A phenylalanine in a loop of the target, the PrcB C-terminal domain from Mesonia, offers a broad aromatic face to a 94-residue minibinder. Everything said here about structure and binding comes from computed predictions, not measurements.

Target sequence: MKNLVYICLAIVMFSCNSAKNNENITINLISKGDLYGDGAEGIEEQQTVIDNQQDWNALFEKININEKSAATSFISIDFNKQMLLAIFDKQRTTGGHAISIVESVEAKNKVTFKYKITHPDGLATMVMTQPFYLATIAKTEKEIVFEEVK

Starting binder: SEEEAEKKLEEIAKEILKKAPDNFKETYKIHYKKYKDDPERLNAIILAGAMQHMLQENKEALEKGLKKYGVTLEEVQQMSLKEFMEFMKKVVSQ

A model of the two together, with the target as the first chain:
């Protein structure tokens, strides 16, 4: 049974086809989760746009330092067609915090991504975490602004 | 056998890397510098990268493929690299 693996091979060969069919800004979730909350990755609280391979390589080396999951072990992005939105929360003393982009507001020269950090309701486990959210959008020349909501 | 599965995964990883676009190959260079003496880990990383690329390109196709092996996308995304490699060994052994 090789169907999943051959599907992976086929899609890697045809990666150029996906960027053109969106009239609205489509946010493609790449990965979300938690870094080690002790700060081992060396990533401060931030919201940033990565639009080139060199900056992505630098960020990826920090994220990959602990290799917590397969999902974060290898992420390739085609910066000819896409750019990366990266949101990192501050260190938290509990689990149960999560980041999501809840709205995008597109203006003539600017796109605002409204993101929300949800928090545990009631008792949470006493574990140090640092939430993150990575997604791609189609490449744009517009200014990207992040706005935390509630 | 486990040895046969590992050999199949090595072949698959080689084909993925050979046919991969430039951005995939550039990202792979980072891993090669770090893990050049651990080929099993490098193979697992290539397979994870192919899956992540497929997630970007066609999430529905990836989900359908995983369902045939009794897992959800969420379950696979929460796997460690070691767990993912064991899963892939089962996939190619069937």

That phenylalanine is F74. The binder's second and third helices surround it and extend hydrogen bonds to the target backbone nearby. Each step below mutates the running best, which at first is the starting binder.

The first step is Q94N, at the binder's C-terminus, where the glutamine has no steady target contact. When it is applied, contact with the target should persist about unchanged. The asparagine only grazes target M1 and K2, probably too lightly to matter, and is not kept.

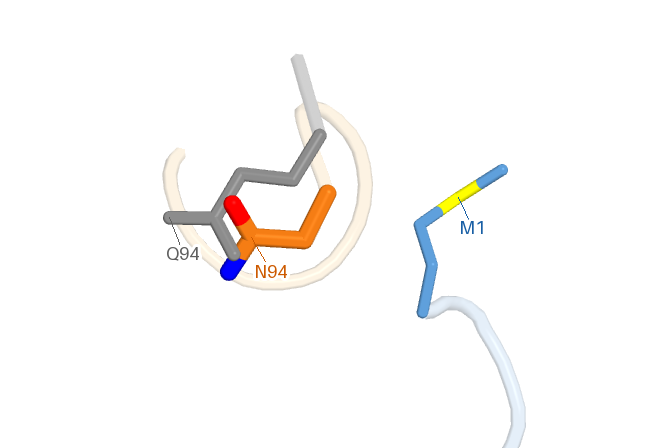
Q94N beside target M1, with the old side chain gray, the new one orange and the target's residues blue. Each close-up shows one of several predicted models, with close polar atoms joined by dashes; the text goes by what most predictions agree on, which may be fewer bonds.

Next come A20G and Q52T. Binder A20, in a loop, has no lasting target contact, while Q52, in helix 3, hydrogen-bonds to the backbone of target I30 and lies against I75. When the pair is introduced, predicted binding is greatly weakened. No reliable pose emerges. Threonine may be too short for the hydrogen bond, or glycine may loosen the loop; the effects cannot be separated.

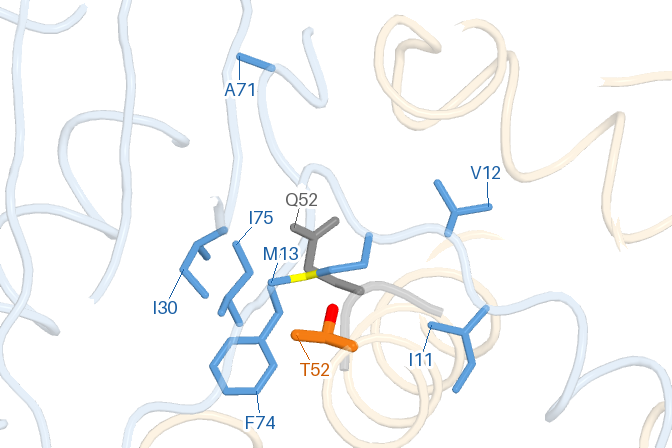
Q52T with target residues including I30, F74 and I75.

L55D replaces a helix 3 leucine that brushes target I30. Evaluated for its predicted effect on binding, it is unfavorable. The variant has no dependable pose, plausibly because a carboxylate suits both the helix and its nonpolar neighbor poorly.

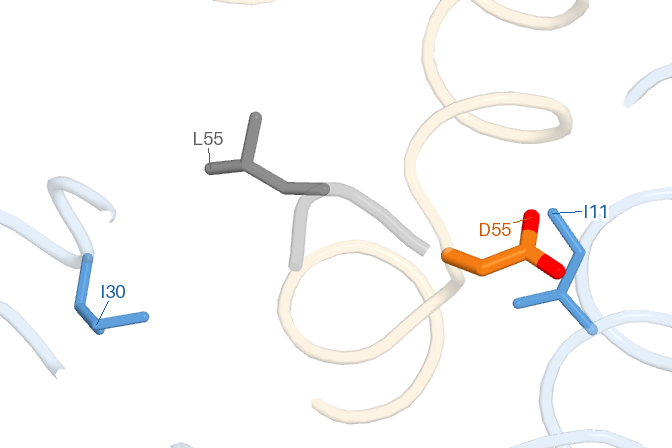
L55D, laid onto the earlier design's pose, with target I11 and I30.

K19Y changes a helix 1 lysine that rests on target M13. Introduced into the binder, it gives a predicted affinity that is about conserved. The tyrosine leans on target I11 instead, apparently trading one nonpolar contact for another, and the lysine stays.

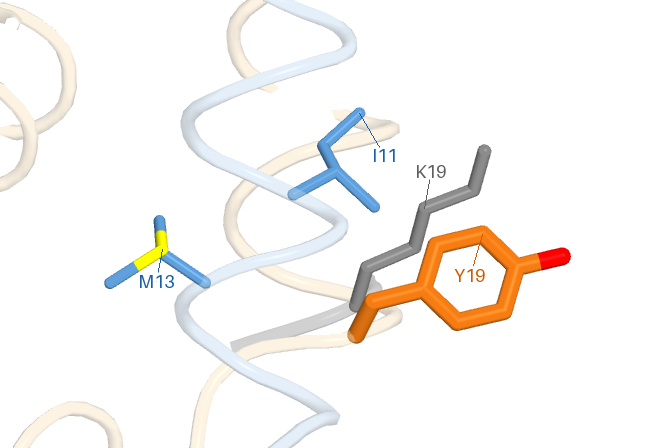
K19Y with target I11 and M13.

P21S alters the loop before helix 2, where the proline makes no consistent target contact. When it is applied, contact with the target should weaken. The pose becomes uncertain. Lost contacts do not explain this, but proline's rigidity may help position the following helix.

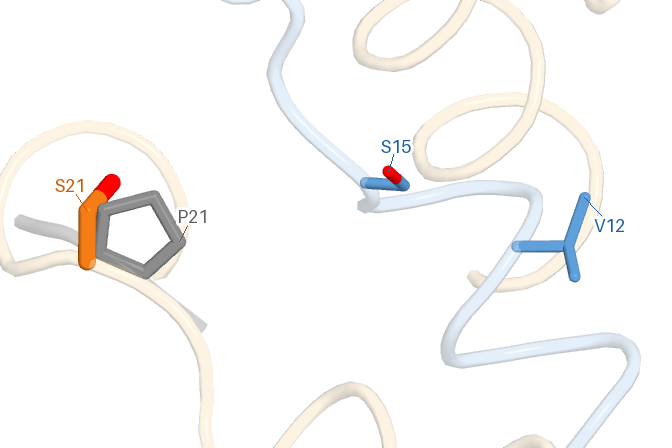
P21S near target V12 and S15.

N23H lies early in helix 2, where the asparagine hydrogen-bonds to the backbone of target I77 and sits against I77 and D78. With it in the running best, modelled binding is improved. The histidine gives up that bond but spans target S76, I77 and D78, and its own backbone bonds to S76. Binder Y69 and V91 also meet target L4. The ring may cover this loop better, and N23H is carried forward.

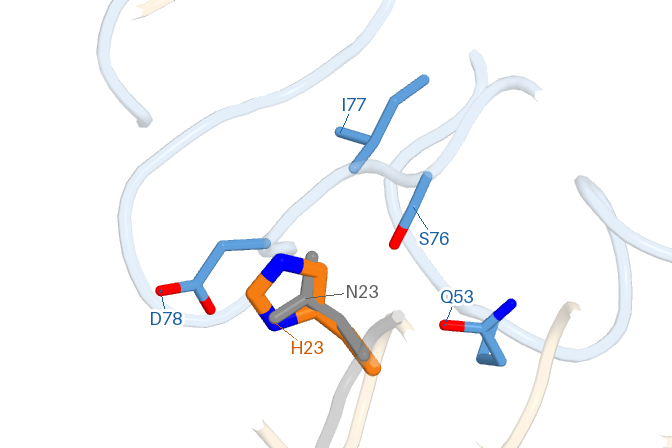
N23H with target Q53, S76, I77 and D78.

A48M enlarges a helix 3 alanine that touches target A70. The computed effect on binding is unfavorable. Methionine still meets A70, but binder Q52 loses both its bond to target I30 and its contact with I75. The extra bulk probably holds helix 3 away.

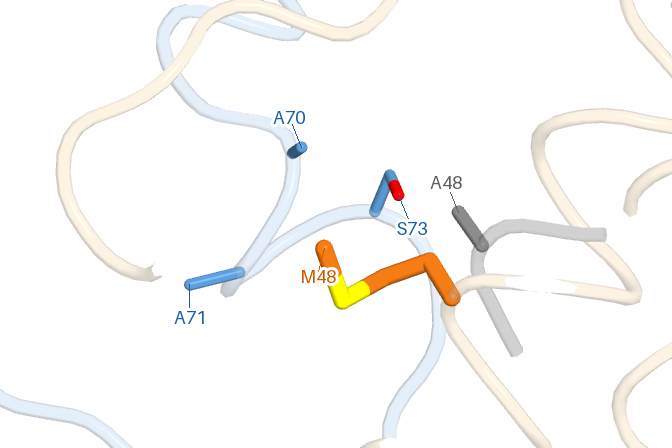
A48M with target A70, A71 and S73.

The next step combines A48M with G65A, at a helix 4 glycine that skims target I7. Together they give a predicted affinity that is compromised. M48 reaches target A70 and A71, and A65 grazes target L4, but binder Q52 loses the same contacts. The repetition points toward the methionine.

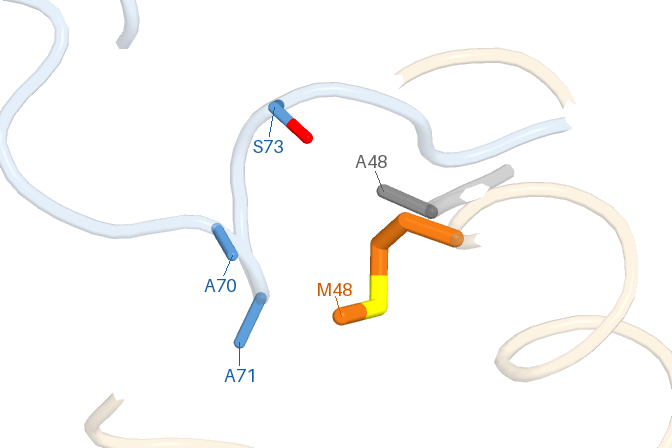
A48M, in the double mutant, with target A70, A71 and S73.

F24L changes a helix 2 phenylalanine that lies on target F74 and S76 and bonds to S76 through its backbone. When it is applied, contact with the target should weaken sharply. No trustworthy pose remains. Leucine is still hydrophobic, so the ring's size and flat shape seem to matter.

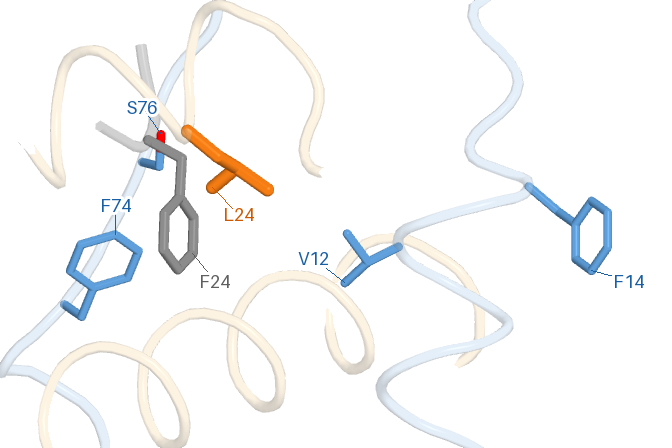
F24L with target V12, F14, F74 and S76.

F24W revisits that position, together with K68M, at a helix 4 lysine in faint contact with target N3. When both are introduced, predicted binding is weakened. Tryptophan keeps the old contacts and adds target F14, M68 settles on target N3, and binder T27 bonds to target S76. However, binder Q52 leaves target I75, and binder Q56 loses its bond to the S76 backbone. The larger ring may crowd these glutamines, though K68M could share the blame.

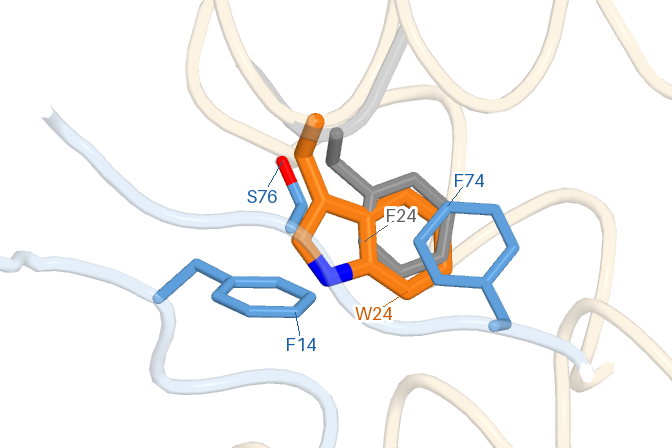
F24W with target F14, F74 and S76.

G65K and L81D replace the glycine near target I7 and a helix 6 leucine resting on target A70. The predicted effect on binding is unfavorable. K65 lies along I7, and D81 bonds to the backbone of target A70 and A71. Contacts around A70 rearrange, while binder H31 loses its bond to target S73 and binder R41 its salt bridge with target E67. The new bonds apparently fail to repay those lost.

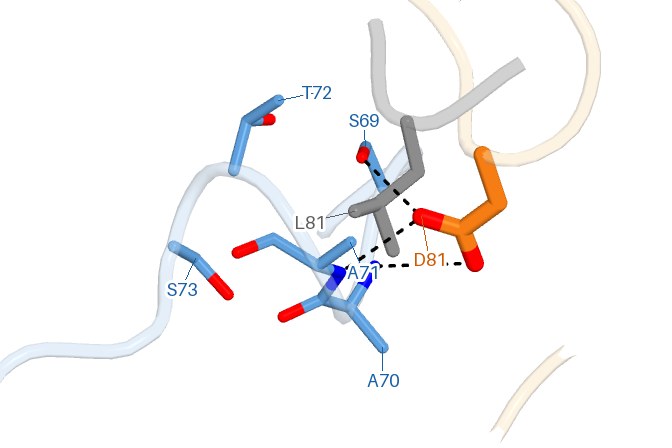
L81D with target S69 through S73.

H31N shrinks a helix 2 histidine that touches target F60 and F74 and hydrogen-bonds to the S73 backbone. It gives a predicted affinity that is greatly improved. Asparagine keeps F60 and the S73 bond and adds a bond to target N64. Binder T27 and I30 now reach F60, and binder K34 bonds to the N64 backbone, although binder A48 eases off target A70. The compact amide probably lets helix 2 settle against the target helix. H31N joins the running best.

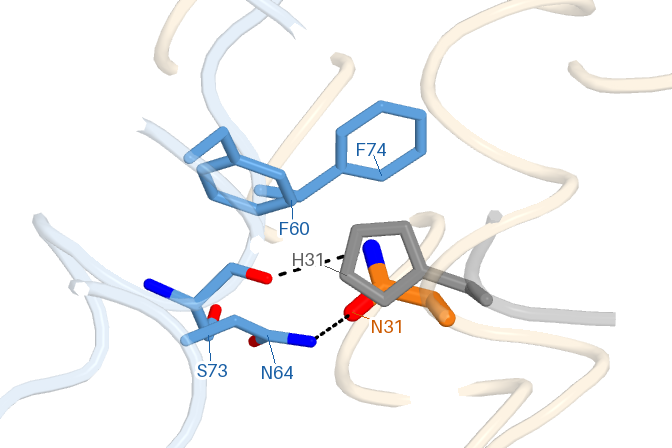
H31N with target F60, N64, S73 and F74.

M88E puts an acid in helix 6, where methionine lightly touches target V5. When it is applied, contact with the target should weaken greatly. The glutamate finds no steady partner and the pose shifts. Despite some new contacts, hydrogen bonds from binder T27, N31 and Y35 to target Q53, N64 and E67, respectively, disappear. The charge may disturb the binder's own packing.

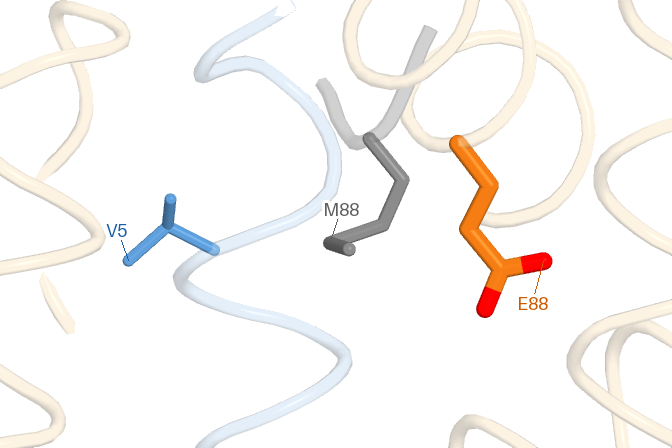
M88E near target V5.

H23N reverses the earlier mutation, removing the ring from target S76, I77 and D78. In the running best, it leaves predicted binding essentially unchanged. Asparagine regains its bond to the I77 backbone. Histidine stays, but its advantage seems to depend on context and is not evident with N31 present.

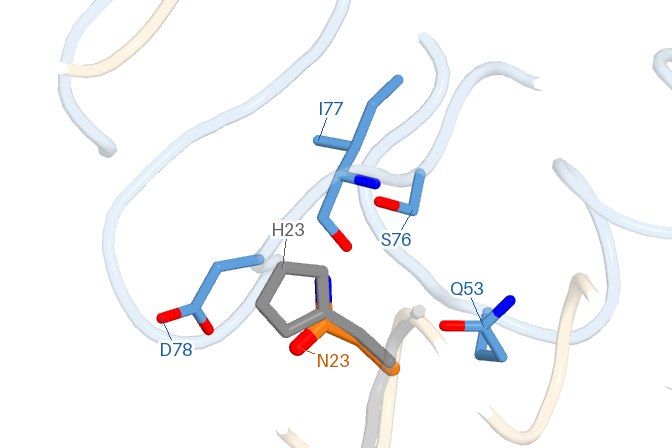
H23N with target Q53, S76, I77 and D78.

M85K and M88A replace two helix 6 methionines, the first without steady target contact and the second grazing target V5. The predicted effect on binding is favorable. Neither new residue holds the target, yet the pose shifts and binder I16, P21 and F24 meet target F14. The benefit appears indirect and cannot be assigned to either mutation, and both are carried forward. The earlier trouble at 88 probably came from adding glutamate rather than losing methionine.

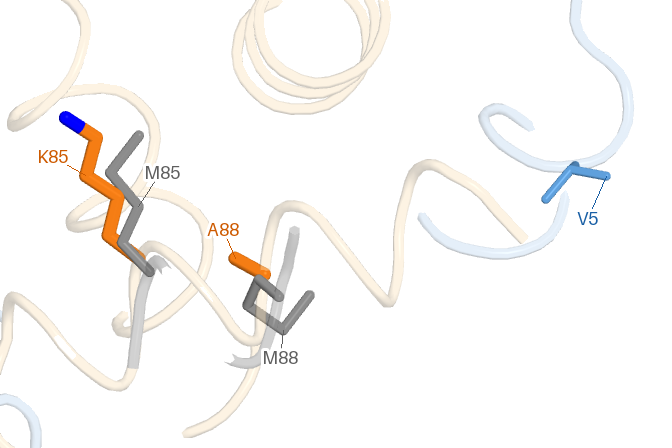
M85K and M88A near target V5.

A48D and H53G both fall in helix 3, where the alanine brushes target A70, S73 and F74 and the histidine rests on target M13 and F14. They give a predicted affinity that is severely compromised. No reliable pose is found. Aspartate brings charge into a tight space, while glycine removes a ring and favors helices poorly; either could be responsible.

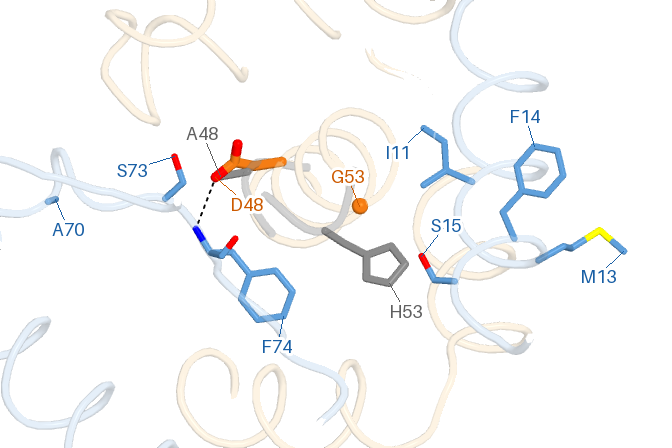
A48D and H53G with target residues including M13, F14, A70 and F74.

G49E and L55V change a helix 3 glycine just touching target F74 and the leucine at the edge of target L29 and I30. When they are applied, contact with the target should weaken drastically. The complex has no convincing pose. Glutamate may collide with F74, and beta-branched valine may strain the helix.

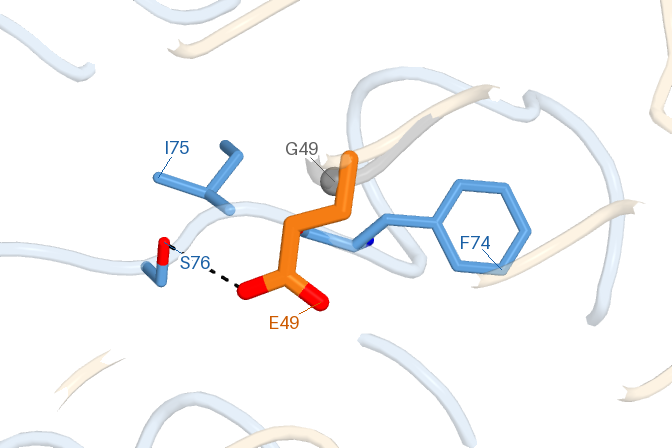
G49E with target F74, I75 and S76.

G49N changes the same glycine beside target F74, this time alone. When it is introduced, predicted binding is greatly weakened. Again the pose is unresolved. Since even a neutral side chain has this effect, glycine probably provides room for the target's ring.

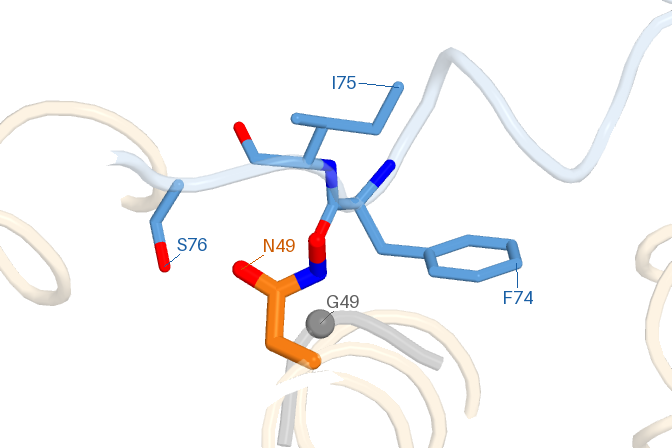
G49N with target F74, I75 and S76.

The overall best design carries N23H, H31N, M85K and M88A. It has a confidently modelled interface and is predicted to bind far better than the start.

Final binder: SEEEAEKKLEEIAKEILKKAPDHFKETYKINYKKYKDDPERLNAIILAGAMQHMLQENKEALEKGLKKYGVTLEEVQQMSLKEFKEFAKKVVSQ

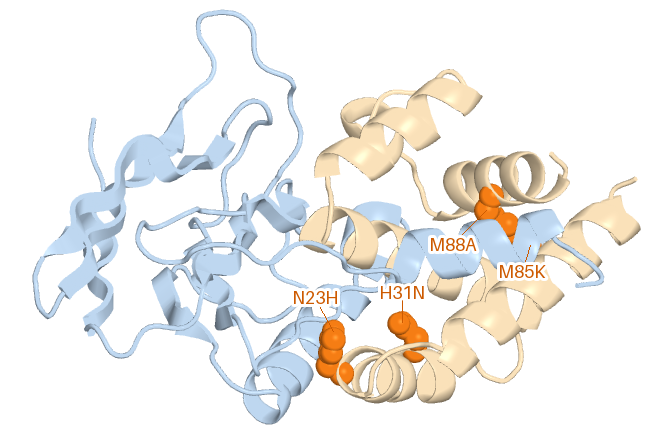
The final complex, with the target pale blue, the binder pale orange and side chains that differ from the start as orange spheres.

For this target, the predictions favor enclosing F74 with binder F24, T27, Y28 and I45, with phenylalanine at 24 and glycine at 49 to leave room. Binder I16, A20, P21, F24 and H53 cover target F14, and proline is preferred to serine at 21. Around these nonpolar contacts, the favored designs keep well-placed polar groups: a small amide at 31 for target N64 and S73, T27 for target Q53, K34 for target N64 and E67, and glutamines at 52 and 56 for the backbone of target I30 and S76. Position 23 accepts histidine or asparagine, and 85 and 88 do well as a lysine and alanine pair. The predictions disfavor bulk at 48, leucine at 24, acids at 55 or 88, and added contacts that come at the cost of the established hydrogen bonds.